Engineer: How does a small protein grip a site where exposed aromatic rings lie among charged and polar side chains? The target is a lipocalin-like domain-containing protein from Mangrovimonas sp., and the binder is a 63-residue minibinder.

Target sequence: MKHLTTLFLLATVLSCSQKVDDIQQLNGYWEIEKVLMENGESKEYTVNETIDHFVVNEDLSGSRNKVRPLLDGSFITVTKDEKINLKEENKKWIITYQTDFFSWTETIQKLDADHLELINESHNTYIYKRYQSEKELEK

Starting binder: MIVDFYIYKDGHYRLTIIDTDTGEEFVFDFDDEAEFRKAARLVQKFVVKNYGPNAEFRIKDID

Here is the predicted structure of the unmutated complex.
Amino acid sequence: MKHLTTLFLLATVLSCSQKVDDIQQLNGYWEIEKVLMENGESKEYTVNETIDHFVVNEDLSGSRNKVRPLLDGSFITVTKDEKINLKEENKKWIITYQTDFFSWTETIQKLDADHLELINESHNTYIYKRYQSEKELEK
Amino acid sequence: MIVDFYIYKDGHYRLTIIDTDTGEEFVFDFDDEAEFRKAARLVQKFVVKNYGPNAEFRIKDID
């Protein structure tokens, strides 16, 4: 029955949503693993000199800094000039980045204890893994 | 890709772009703040779009 199939597909589309259970999980250190471009090209990252440090305050303001991890578990701040603000719209979380010169957005596609996926305005997907320093892994 | 924005107290501005894969460096100097800010915005927009997670932006106030 064409009507039954159409109704089923419509219901499936309406129920398909990604949910971020705890936006505060964005806090911490994230290492880029892969970029998937809309055109089908991809780039994988295996060794990174710098990683991203997200800070999310209770009022959903914050920052994104580039940091260089050191062997003792500390970090050198490499950049510190990107402010962020987070807003939930239509059950999706949007990060707005702001520098003195430019503002842009990314949408959170996935966020849990160990994984972060962001999609930018050009529909490129950034795939991150949570970074833990060797110091944090020690007792 | 590293982009440095230098703001000097004497009214001079510098934008440097460093391709971290090749080591190439491009330097642009400005004496007009409006021209510098326009270039800075365009460069940052381009770098965000094309280099995303490999983009580093550093703002340096030189007093």

Analyst: It has to cover the rings without leaving polar groups unpartnered. Every structure and binding outcome here is a computational prediction, not an assay result. At the start, the binder's helix lies against the target's loop residues F101 and F102, while the following loop and fourth strand reach toward target Y45, K66 and W104.

Engineer: The best design so far is our template. If we swap in F5L/R41Y/Q44R/E56Q, does the binder hold on any differently?

Analyst: Yes, it is predicted to lose much of its hold, and no reliable pose emerges. In the template, first-strand F5 touches target F101, helix residue R41 grazes F101 and F102, and Q44 and fourth-strand E56 hydrogen-bond to target T99 and T50. Disturbing those bonds could be costly, but no mutation can be singled out.

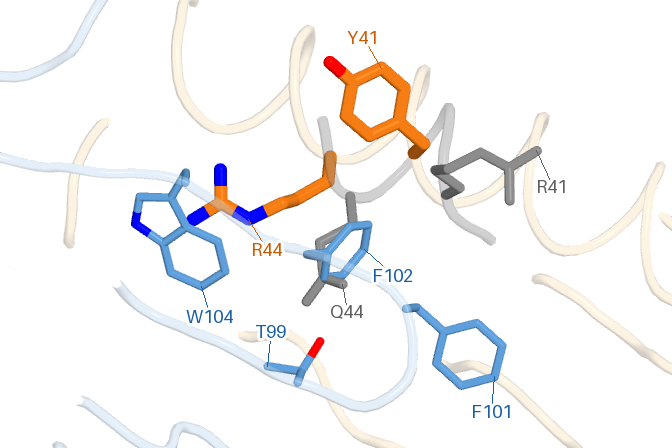
Q44R and R41Y near target T99, F101, F102 and W104, with old side chains gray, new ones orange and target residues blue. In every panel, a dashed line is a polar contact in that particular model; only those that persist from model to model count as bonds in the text.

Engineer: Is N54L deleterious to binding?

Analyst: No, it is predicted to be advantageous, and becomes the template. The loop asparagine hydrogen-bonded to target Y45. Leucine instead meets target I32 and Y126, taking over I32 from binder P53. Covering this greasy patch seems worth more than the hydrogen bond.

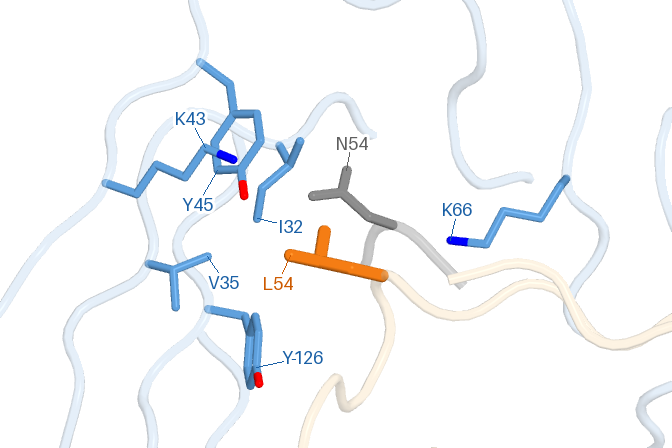
N54L among target I32, V35, Y45 and Y126.

Engineer: Does F36R/F57V show enhanced affinity over the template?

Analyst: No, predicted affinity is greatly diminished, with no trustworthy pose. Helix residue F36 lay against target F101, and fourth-strand F57 against target W104. Both ring pairings are removed, and either loss could matter.

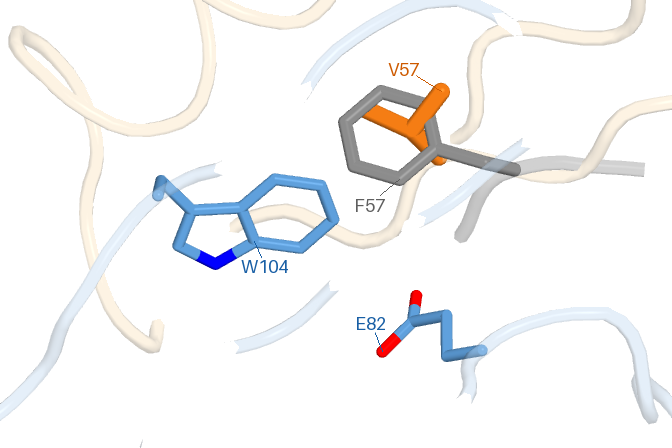
F57V near target E82 and W104, laid onto the earlier design's pose.

Engineer: With A55E/F57M, does the hold change?

Analyst: Yes, the modelled hold is far weaker, and the binder's placement is uncertain. Fourth-strand A55 only brushed target K66, and glutamate adds bulk and charge there. The F57 ring beside target W104 is gone again, which is suggestive but not isolated.

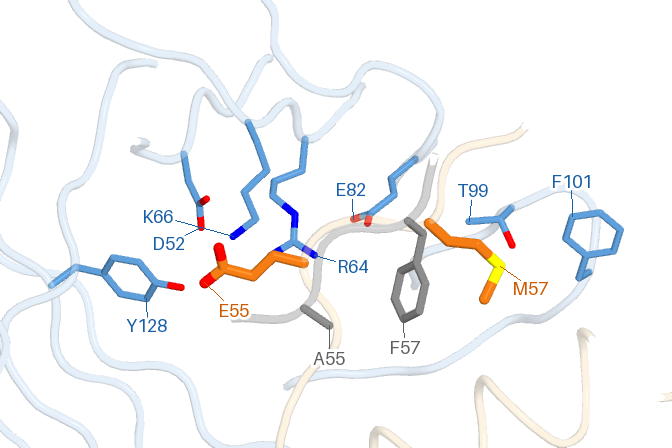
F57M and A55E near target R64, K66, E82 and T99, laid onto the earlier design's pose.

Engineer: Is F5Y/R41Y deleterious?

Analyst: No, it is predicted to be neutral, so the template stays. The tyrosines keep the old contacts, position 5 with target F101 and position 41 with target F102. R41Y alone therefore seems an unlikely cause of the first design's collapse.

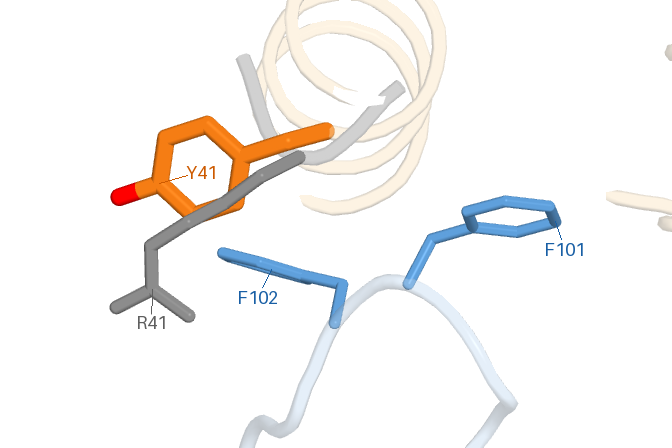
R41Y beside target F101 and F102.

Engineer: Does R41K/P53G enhance affinity?

Analyst: Yes, computed affinity is enhanced, and both mutations carry forward. Lysine touches target F102 as arginine did. Glycine gives up proline's contacts with target E106 and Y126 but keeps the backbone hydrogen bond to K66, and binder G52 gains one to Y126. A more flexible loop may settle better, though the credit belongs to the pair.

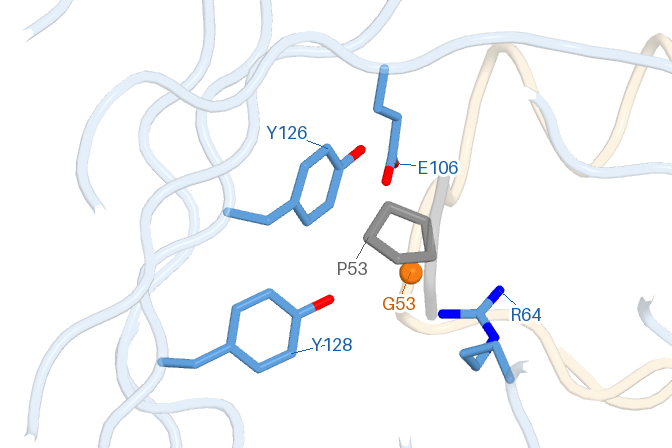
P53G near target R64, E106, Y126 and Y128.

Engineer: If we swap in A40K/K45Q, is the grip any different?

Analyst: Yes, the predicted grip is far weaker, with no dependable pose. On the helix, A40 sat against target F101 and K45 against F102. A long, charged lysine may not fit where a methyl group did, but this pair cannot establish that.

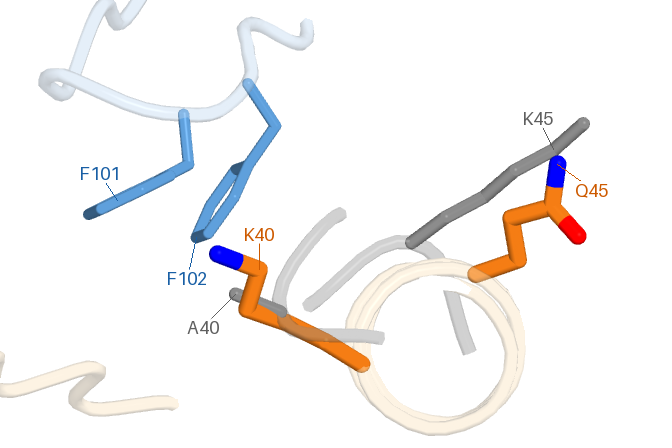
A40K and K45Q beside target F101 and F102.

Engineer: Is A40T deleterious?

Analyst: Yes, severely so in the prediction. Threonine still touches target F101, but binder Q44 loses target W104. I infer that even a small branched side chain keeps the helix from seating closely.

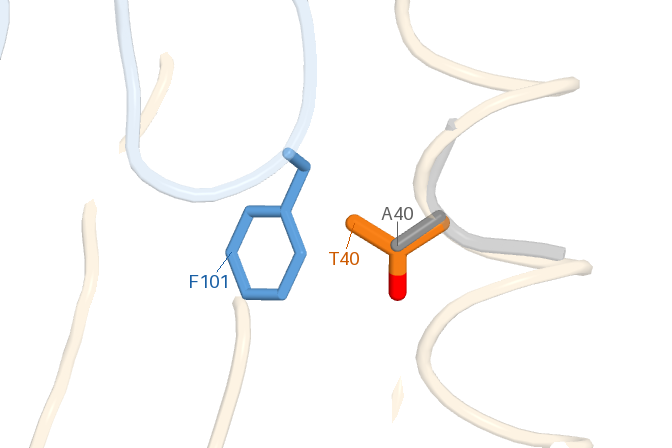
A40T beside target F101.

Engineer: Does I59Q show enhanced affinity?

Analyst: Yes, predicted affinity rises, making this the template. The fourth-strand isoleucine touched target D81 and F101, whereas glutamine lies along K80. Binder E56 gains contact with target T50, although F57 slips from W104 and R58 approaches the like-charged target R68. A neutral amide plausibly suits this edge, with its mix of charges.

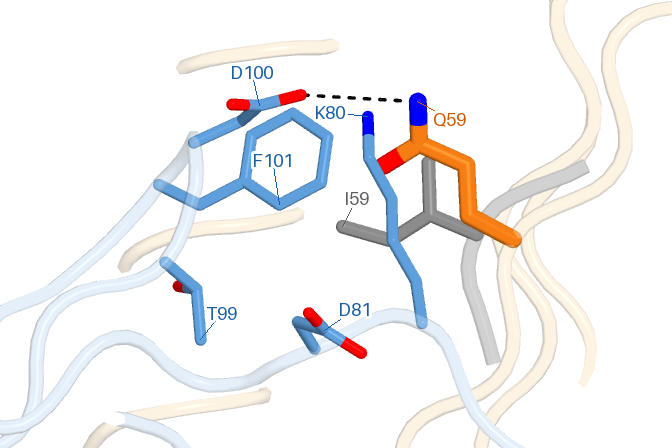
I59Q among target K80, D81, D100 and F101.

Engineer: Does swapping in R58L alter the hold?

Analyst: Yes, the computed hold weakens sharply. Leucine removes the positive charge near target R68 and touches T79, while neighboring binder E56 loses its close fit to target T50. The contacts don't explain so large a drop, but an apparent repulsion is evidently not always worth removing.

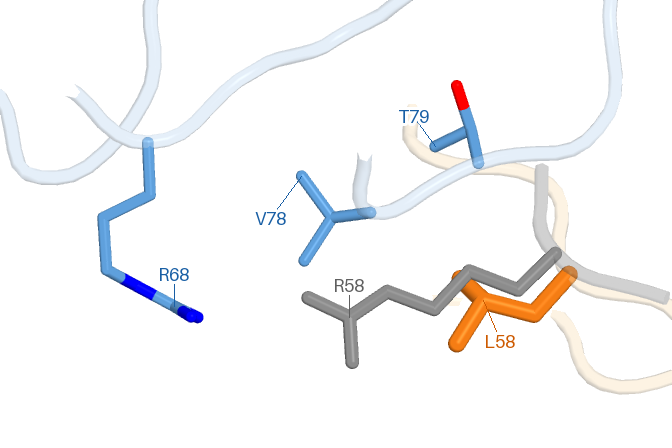
R58L near target R68, V78 and T79.

Engineer: Is D4N/E35A/K60E/D61V deleterious?

Analyst: No, it is predicted to be advantageous, and all four join the template. These positions, on the first strand, helix and fourth strand, have no lasting target contact before or after. Contacts cannot explain the gain, which might come from the fold or the reduced negative charge.

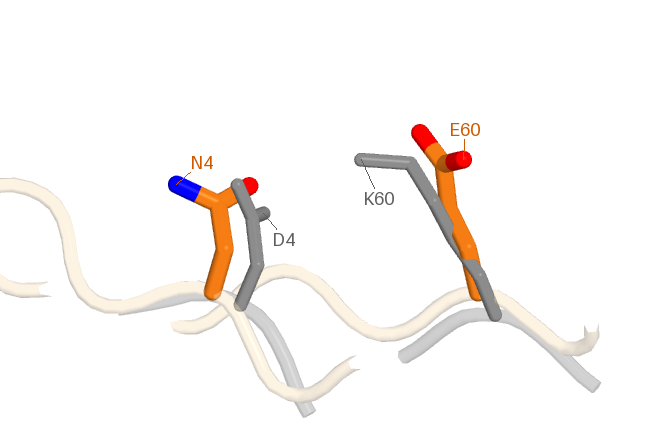
D4N and K60E, with no target residue close enough to draw.

Engineer: Is affinity enhanced with L54M?

Analyst: No, it is diminished in the model. By now the loop leucine spans target I32, V35, Y45 and Y126. Methionine keeps the others but misses Y126, suggesting that leucine's branched shape fills the patch better.

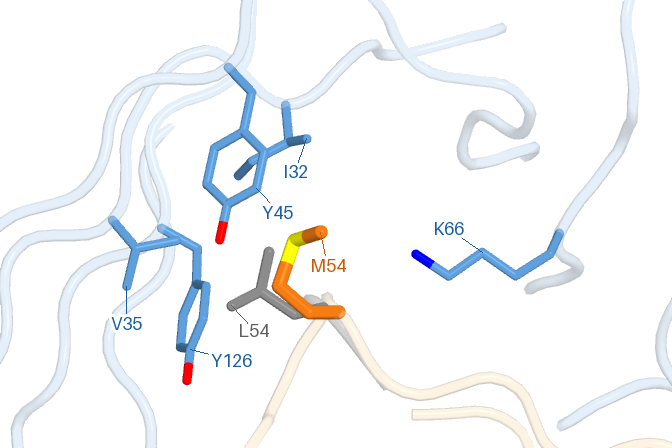
L54M among target I32, V35, Y45 and Y126.

Engineer: If we swap in A40Q, does the binder hold differently?

Analyst: Yes, it is expected to hold far less well. Glutamine touches target F101, but binder F36 and R37 lose that ring, and R37 loses its hydrogen bond to the target D100 backbone. As with threonine, extra bulk seems to unseat the helix.

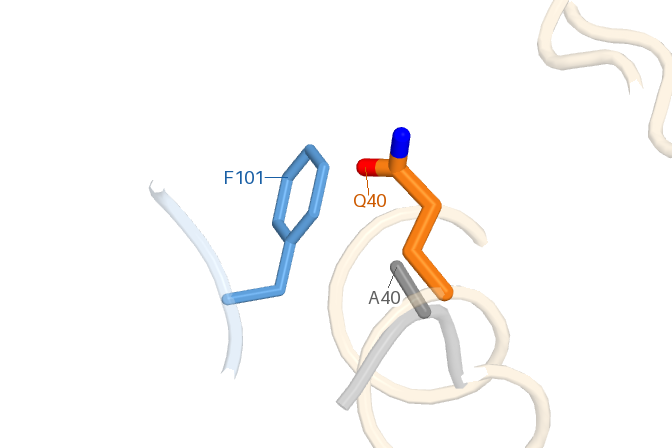
A40Q beside target F101.

Engineer: Is A55Q/Q59K deleterious?

Analyst: Yes, the predicted harm is large. Template Q59 touches target K80 and hydrogen-bonds to D100, and lysine trades these for a salt bridge with D100. Q55 grazes target R64, K66, E82 and W104, while binder L54 loses target V35 and Q44 loses W104. Crowding at 55 or charge at 59 could be responsible.

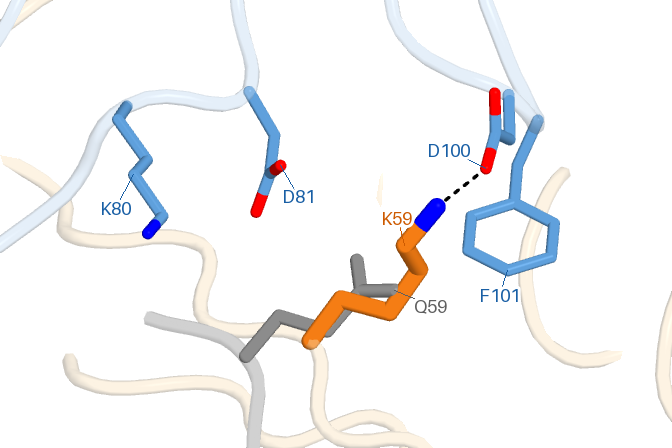
Q59K among target K80, D81, D100 and F101.

Engineer: Does K49T/L54F/F57H/Q59E enhance affinity?

Analyst: No, modelled affinity falls steeply. On the helix, T49 lacks the backbone hydrogen bonds that K49 made to target N120 and S122, and F54 misses target Y126. H57 gains a backbone bond to target K80, and E59 forms a salt bridge with K80 but sits near negative D100. The new bonds apparently don't offset the losses, and the blame cannot be divided.

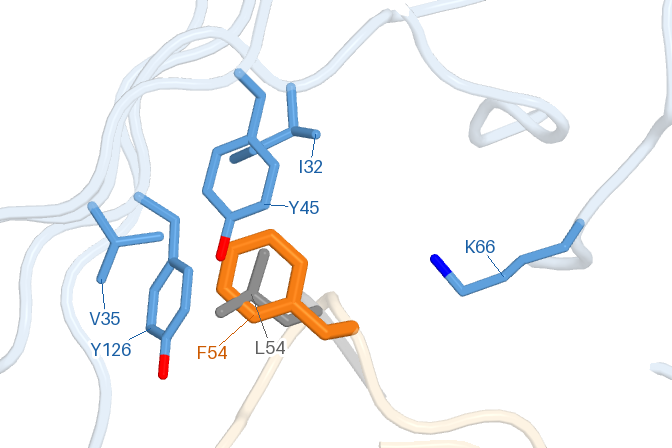
L54F among target I32, V35, Y45 and Y126.

Engineer: With K45Q swapped in, does the hold change?

Analyst: Not really; it is predicted to be about the same, and the template stays. Glutamine rests against target F102 as lysine did, so the charge seems dispensable. That points to A40K as the likelier culprit in the earlier pair.

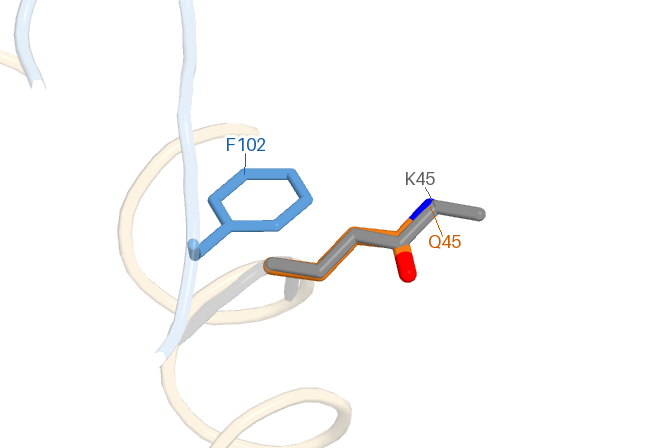
K45Q beside target F102.

Engineer: Which design comes out best overall?

Analyst: The one carrying D4N/E35A/R41K/P53G/N54L/I59Q/K60E/D61V. It is predicted to bind far better than the start, with a confidently modelled interface.

Final binder: MIVNFYIYKDGHYRLTIIDTDTGEEFVFDFDDEAAFRKAAKLVQKFVVKNYGGLAEFRQEVID

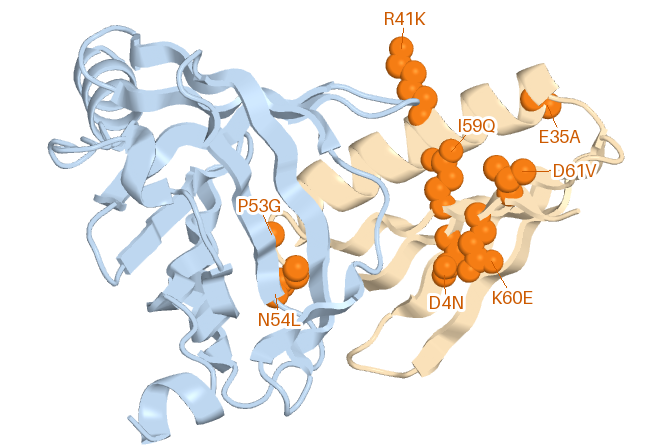
The final complex, with the target pale blue, the binder pale orange and side chains that differ from the start as orange spheres.

Engineer: What does this target want from a binder?

Analyst: The predictions favor close coverage of target F101 by binder F5, F36, R37 and a small alanine at 40. Binder positions 41 and 45 flank target F102 and tolerate some variety, while Q44 hydrogen-bonds to target T99 and joins V48 against W104. In the binder's loop, the predictions favor leucine at 54 for the hydrophobic patch, with glycines at 52 and 53 making backbone hydrogen bonds. On the fourth strand, they favor keeping R58, with E56 bonding to target T50 and neutral Q59 between target K80 and D100.

They argue against enlarging A40 or putting leucine at 58. Less certainly, since these changes came in combinations, they disfavor enlarging A55, replacing F57 or placing a charge at 59.